An arginine juts from a helix of the target, a PRD domain-containing protein from Bacillaceae, placing a positive charge beside a hydrophobic patch. An 88-residue minibinder lays its strands across this largely helical site. All structures and binding effects here are computed, not measured.

Target sequence: MVQVQERLKILLEANVITKEASKIAAEAADRLGAQAPQAPLDMLITHLATALTRLERGEELEAPPESMFKEVQQSVYLQNAMEEIRWVENRLGSILPEKEQKFLQLHYVSNFQQMGGRSL

Starting binder: SDLRRRRVSIFARGREYEFIAEYDAEARRVRKIFFVDGSREFEVANAKAHPLGDQILAIFKHDGLTFVLDFLFEEDGTLRFLFAHVLK

Co-folded model of the target and the binder:
Amino acid sequence: MVQVQERLKILLEANVITKEASKIAAEAADRLGAQAPQAPLDMLITHLATALTRLERGEELEAPPESMFKEVQQSVYLQNAMEEIRWVENRLGSILPEKEQKFLQLHYVSNFQQMGGRSL
Amino acid sequence: SDLRRRRVSIFARGREYEFIAEYDAEARRVRKIFFVDGSREFEVANAKAHPLGDQILAIFKHDGLTFVLDFLFEEDGTLRFLFAHVLK
Repeated sequence: MVQVQERLKILLEANVITKEASKIAAEAADRLGAQAPQAPLDMLITHLATALTRLERGEELEAPPESMFKEVQQSVYLQNAMEEIRWVENRLGSILPEKEQKFLQLHYVSNFQQMGGRSL
Repeated sequence: SDLRRRRVSIFARGREYEFIAEYDAEARRVRKIFFVDGSREFEVANAKAHPLGDQILAIFKHDGLTFVLDFLFEEDGTLRFLFAHVLK
């Protein structure tokens, strides 16, 4: 988690992300715990922080390719990913745009796959 | 020093953007970032590369967009591109 905090600090100081986005992203990283592999975690947290910043700024994101989303929909980790996204939405106090939810599902599923893929 | 180049292509806002990361494989540092325009290369002003262990977080603005690029140094010093995050 120290590297996540350093990454968010760099993004915040460069004005890439907002203070609120940084705070929520750090909390989301803590929820995944120490077992999360570093590179997938870093990519997830950067995407989450930038997504929340886009939302604050009213910026739109392009949707992911439909084929990519279909693979995510078939993952055994989709429920875990949706739980994390619902936590983010509750923490934020609003529903994320569909395009942002789809990308977050991809990133969360990828993280859970790498956390749990060996053990089962 | 061991200077090498990594070309990356990023699709954003309906466009393809081409950049080159010039890096030192021995020192494990990204030194410069260029954008590619046809046959010409132009150094990206204010590009900053932040080492985070073996990962590099490069942040810069180009064409009204903010690019956040993630790279990873392999054990042999090769720089691998992981992902791009793009905002206004």

That arginine is the target's Arg7, and the patch includes Ile10, Leu11 and Val16. Each variant changes the binder, starting from the best design so far, and is judged against it.

## Variant 1

Q: Does K88R favour binding or disfavour it?

A: Neither, the prediction suggests. This loop residue hydrogen-bonds to target Glu59 through its backbone, and either side chain rests against that glutamate.

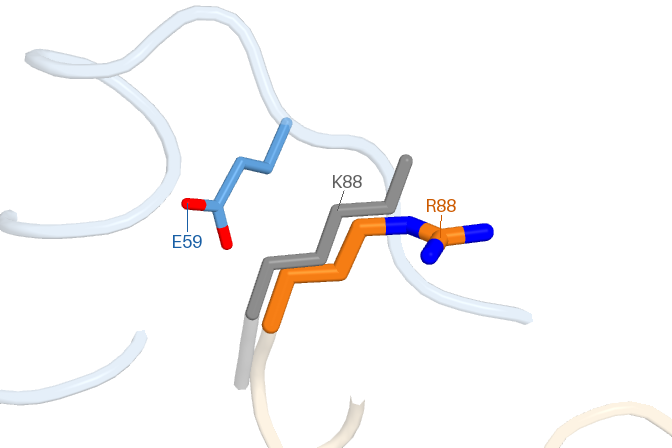
K88R beside target Glu59, with the old side chain gray, the new orange and target residues blue. Throughout, dashed lines are the polar contacts of just the one model drawn; the discussion ignores those that don't recur across predictions.

## Variant 2

Q: Weaker or stronger: the binder with L57K+I59W+F83W?

A: Far weaker, as modelled. The binder docks differently: its positions 57 and 59 leave the hydrophobic patch, and Trp83 meets target Ala39, Pro40 and Met43. No single change can be blamed.

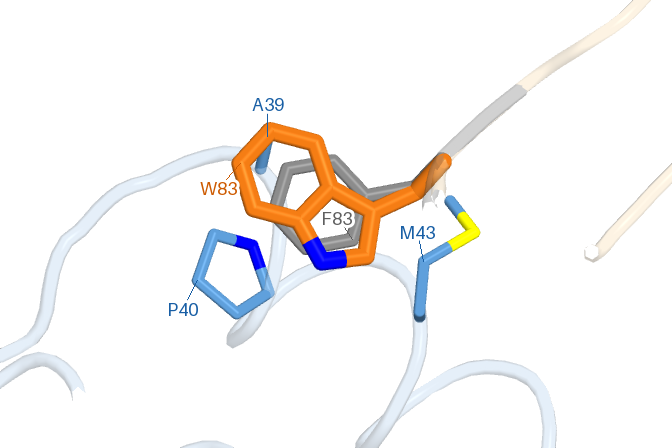
F83W near target Ala39, Pro40 and Met43, with the old binder overlaid on the new pose.

## Variant 3

Q: D70F would impair recognition of the target. True?

A: True; predicted recognition suffers greatly. Binder Asp70 forms a salt bridge with target Arg7, whereas phenylalanine lies against target Thr46. Losing that charge pairing probably matters.

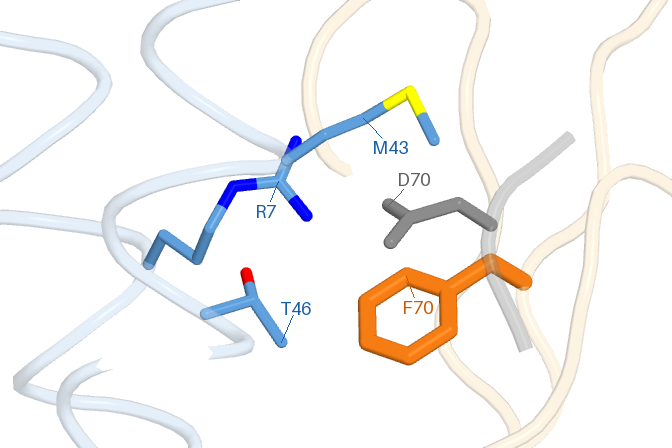
D70F with target Arg7, Met43 and Thr46.

## Variant 4

Q: Does Q55A favour binding or disfavour it?

A: Neither, by prediction. Alanine gives up this strand position's hydrogen bond to target Gln3 and contact with Ala39, so both seem dispensable.

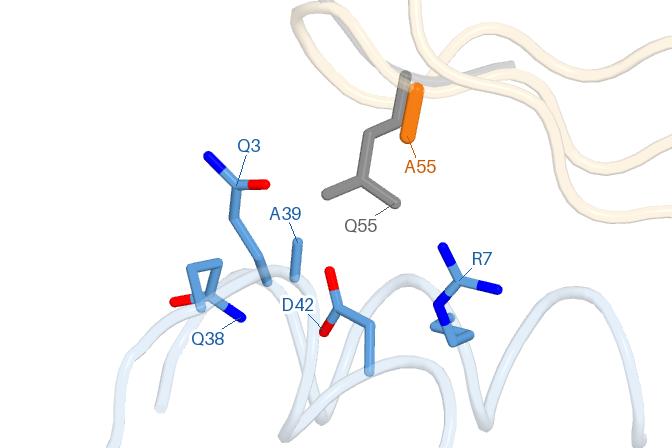
Q55A with target Gln3, Arg7 and Ala39.

## Variant 5

Q: Weaker or stronger: the binder with G14A+V68K+L82F?

A: Far weaker in prediction, with no reliable bound arrangement to inspect. Binder Val68 ordinarily touches target Leu11, where a charge may be unwelcome, but the three effects cannot be separated.

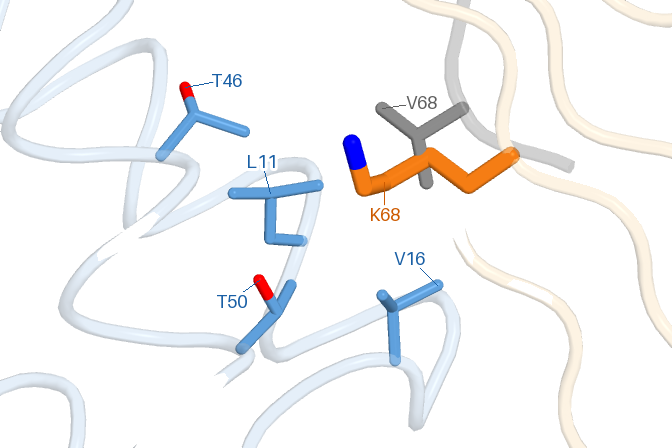
V68K with target Leu11, Val16, Thr46 and Thr50.

## Variant 6

Q: R13I+L57T+D70N would impair recognition. True?

A: True, and the modelled loss is large. Salt bridges to target Glu59 and Arg7 vanish, along with binder Leu57's hydrophobic packing. Hydrogen bonds from the new Thr57 and Asn70 to Arg7 apparently cannot compensate.

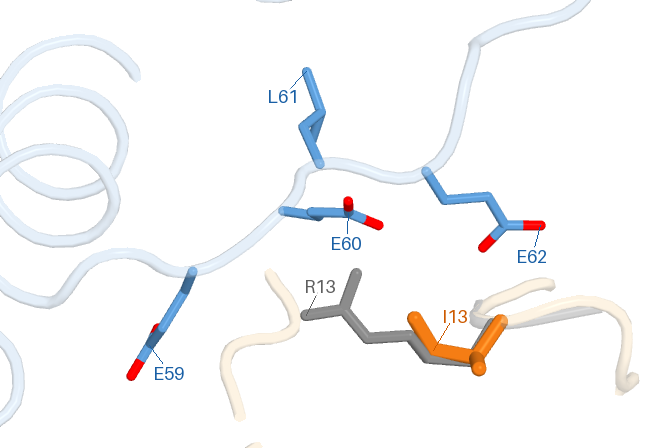
R13I with target Glu59, Glu60 and Glu62.

## Variant 7

Q: Does D70E favour binding or disfavour it?

A: Neither, as computed. Glutamate keeps the salt bridge to target Arg7, suggesting that charge matters more than length at this strand position.

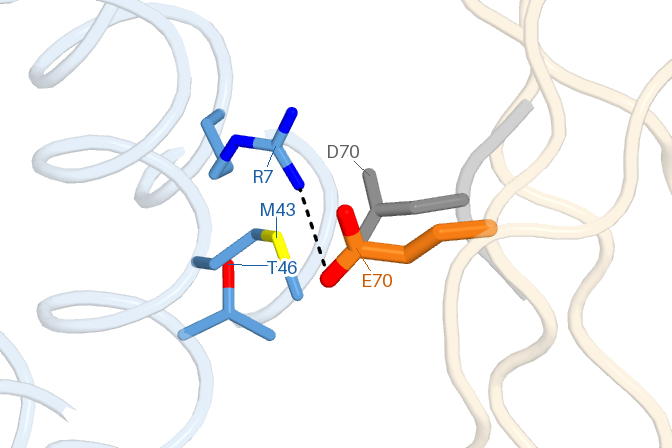
D70E with target Arg7, Met43 and Thr46.

## Variant 8

Q: Weaker or stronger: the binder with R13K?

A: Neither, in the model. This loop position loses its salt bridge to target Glu59, but keeps a hydrogen bond to Glu60's backbone and gains contact with Glu62, perhaps an even trade.

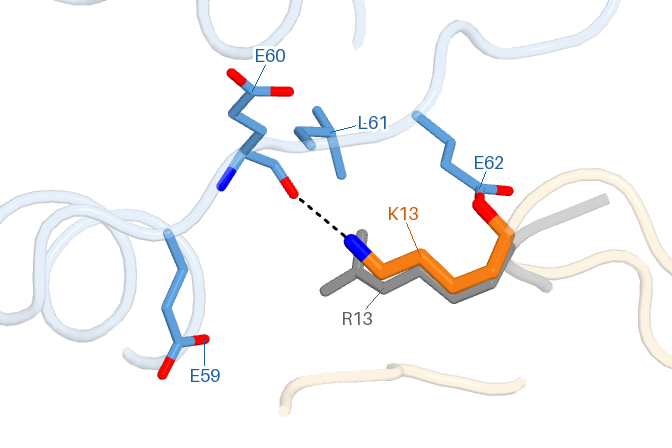
R13K with target Glu59, Glu60 and Glu62.

## Variant 9

Q: H50Y would impair recognition. True?

A: Not true; predicted recognition stays steady. Either ring rests on target Ile10, and binder Leu52 slips off that residue without evident cost.

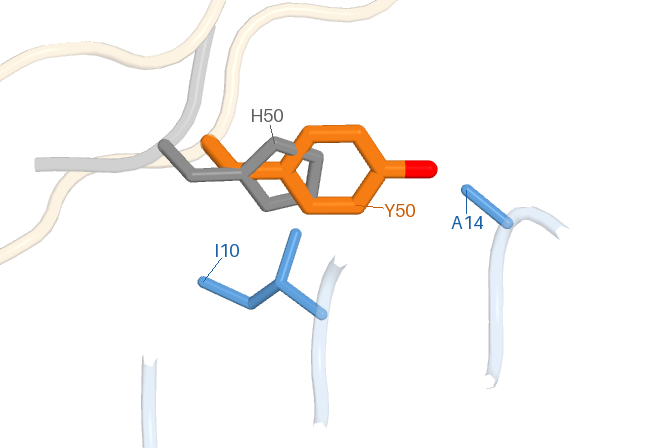
H50Y with target Ile10 and Ala14.

## Variant 10

Q: Does H85E favour binding or disfavour it?

A: Favours it, by prediction, and the change is carried forward. On the binder's last strand, glutamate gives up histidine's hydrogen bond to the backbone of target Met43 but stays against Thr46 and His47. It adds hydrogen bonds to target His47 and Thr50 and a salt bridge to Arg54, so an acid appears to suit this polar spot.

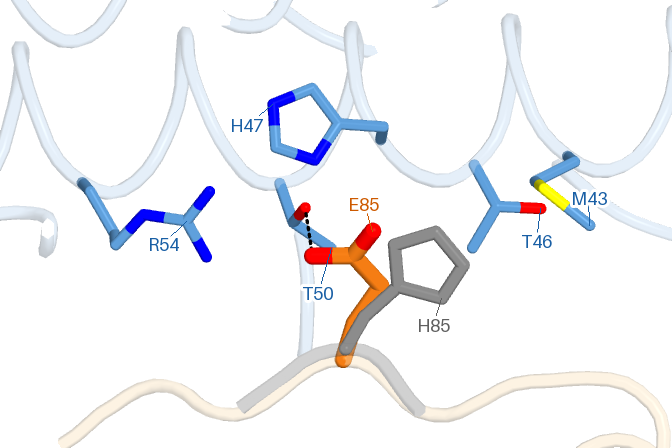
H85E with target Thr46, His47, Thr50 and Arg54.

## Variant 11

Q: Weaker or stronger: the binder with L57K?

A: Far weaker, as computed. Leucine covers target Ile10 and Leu11, while lysine turns to target Asp42 and Thr46. Binder Asp70 also loses Arg7 and ends up near the like-charged Asp42. Lysine's new salt bridge seems poor compensation.

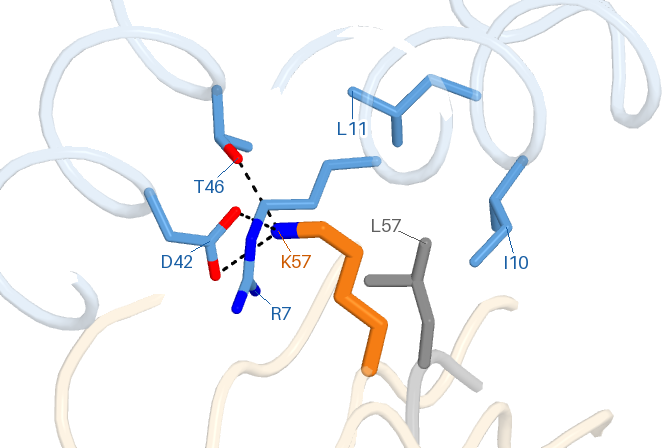
L57K with target Ile10, Leu11, Asp42 and Thr46.

## Variant 12

Q: With binder Glu85 in place, K88R would impair recognition. True?

A: Not true; modelled recognition holds. The backbone hydrogen bond and packing with target Glu59 again survive the swap.

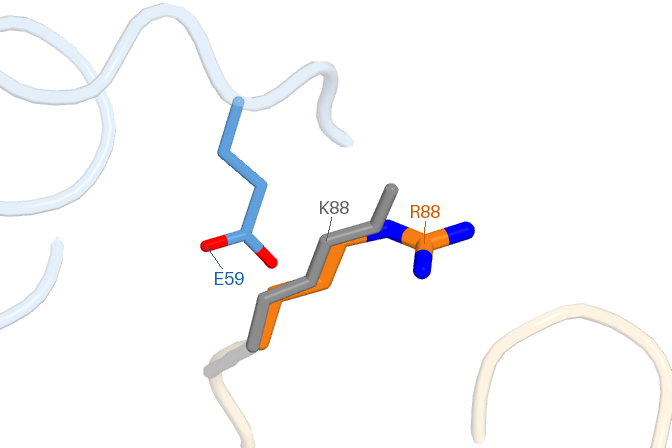
K88R beside target Glu59.

## Variant 13

Q: Does A12Y+H50Y+K88R favour binding or disfavour it?

A: Neither, the model suggests. Binder Tyr12, like the alanine it replaces, only grazes the target, while Tyr50 and Arg88 preserve the contacts with target Ile10 and Glu59.

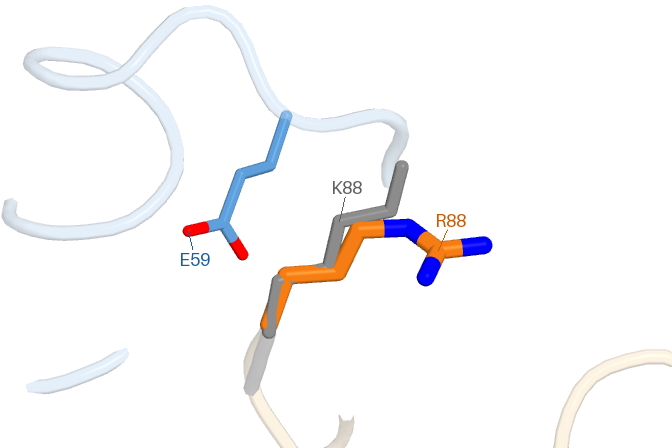
K88R next to target Glu59.

## Variant 14

Q: Weaker or stronger: the binder with F35Y+H50Y+I59L?

A: Stronger, as predicted, and all three changes are carried forward. Binder position 59 shifts from target Ala14 and Val16 to Leu11, and binder Thr66 takes over from Val68 against Val16. The binder's Tyr50 stays on target Ile10, and its Tyr35 makes no lasting contact. A better fit over the patch is plausible, though no change earns the credit alone.

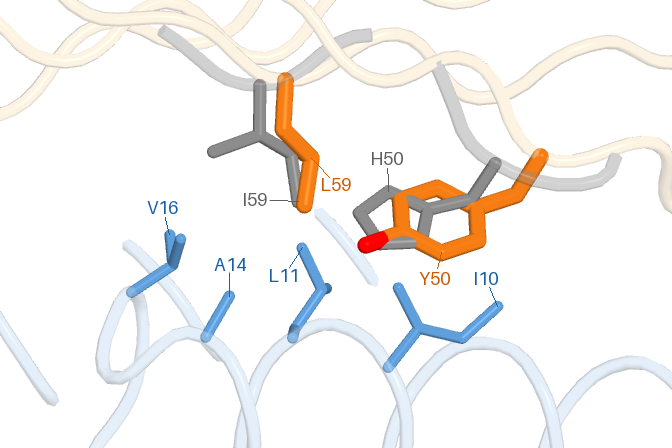
I59L+H50Y with target Ile10, Leu11, Ala14 and Val16.

## Variant 15

Q: L52T+G53N+L59W would impair recognition. True?

A: True; predicted recognition declines. Binder Leu52 spans target Gln3, Glu6, Arg7 and Ile10, whereas threonine reaches only Gln3. Binder Trp59 leaves Leu11 for other parts of the patch. New hydrogen bonds, including one from binder Asn53 to Gln3, apparently fail to offset the altered packing.

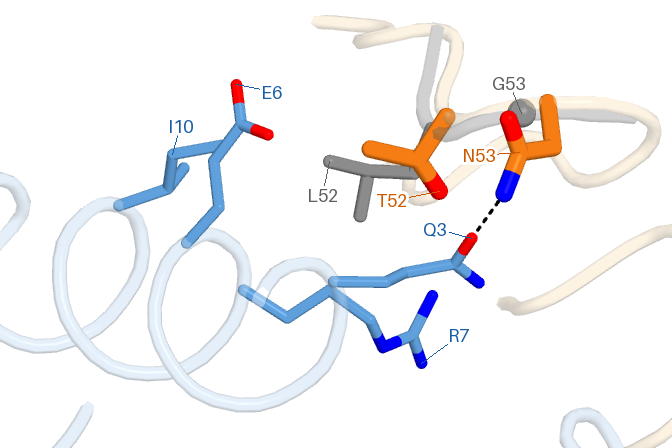
L52T+G53N with target Gln3, Glu6, Arg7 and Ile10.

## Variant 16

Q: Does Q55G favour binding or disfavour it?

A: Neither, as modelled. Binder Gln55 now hydrogen-bonds to target Arg7 and Asp42, and glycine removes both bonds. They may offer little advantage over bonds to water.

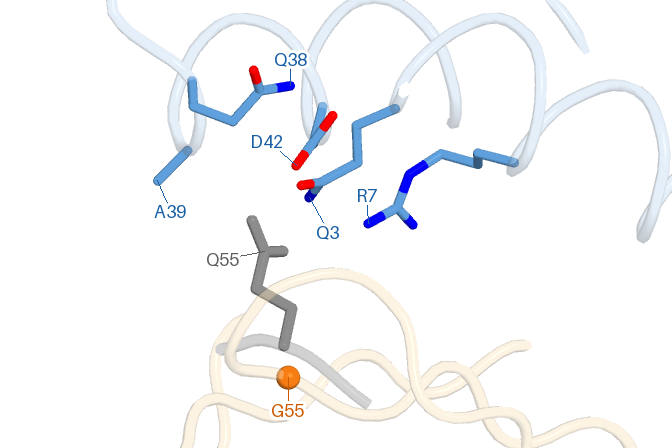
Q55G with target Gln3, Arg7 and Asp42.

## Variant 17

Q: Weaker or stronger: the binder with L52Y?

A: Weaker, by prediction. Tyrosine leaves target Ile10 and hydrogen-bonds to Asp42. Earlier variants lose that Ile10 contact harmlessly, so the contacts do not fully explain this result.

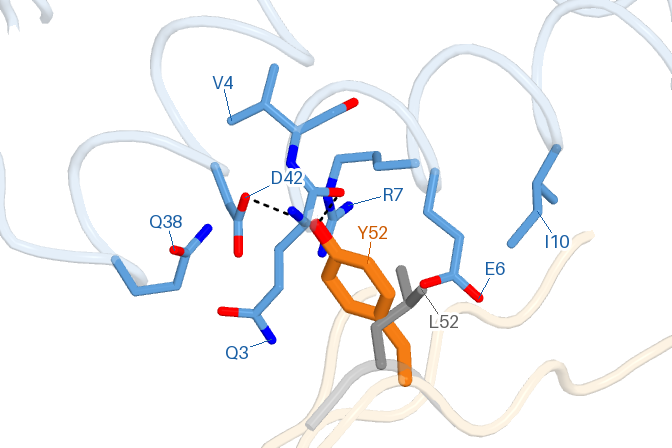
L52Y with target Gln3, Arg7, Ile10 and Asp42.

## Variant 18

Q: E85R would impair recognition. True?

A: True; computed recognition worsens. Arginine still lies against target Thr46, His47 and Thr50, but loses glutamate's hydrogen bonds there and the salt bridge to Arg54. Like histidine, it bonds to the backbone of target Met43, seemingly a poorer arrangement.

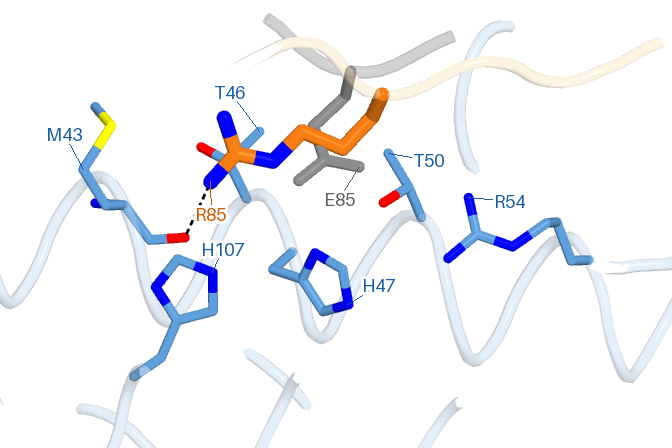
E85R with target Met43, His47, Thr50 and Arg54.

## What the predictions favour

The best design overall carries F35Y+H50Y+I59L+H85E. It is predicted to bind far better than the start, with a confidently modelled interface.

Final binder: SDLRRRRVSIFARGREYEFIAEYDAEARRVRKIFYVDGSREFEVANAKAYPLGDQILALFKHDGLTFVLDFLFEEDGTLRFLFAEVLK

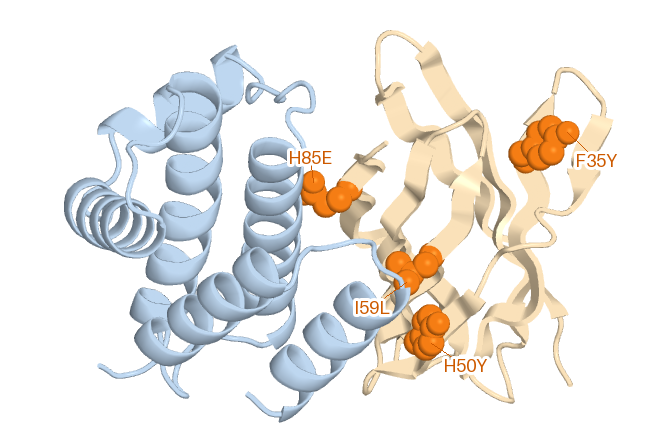
The final complex, with the target pale blue, the binder pale orange and side chains differing from the start as orange spheres.

The predictions favour an acid facing each of two target arginines: aspartate or glutamate at binder position 70 for Arg7, and glutamate at 85 for Arg54 and its neighbours His47 and Thr50. They also favour moderately sized hydrophobic side chains around target Ile10 and Leu11, supplied by binder Leu52, Leu57, Leu59 and Val68. Binder Phe83 and Leu87 add packing along the target helix that bears Arg54.

The binder has some freedom elsewhere: position 55 tolerates small residues, 13 and 88 take lysine or arginine, and 50 takes histidine or tyrosine. The predictions advise against lysine at 57, tyrosine at 52 and giving up either acid, even when the replacement finds new contacts of its own.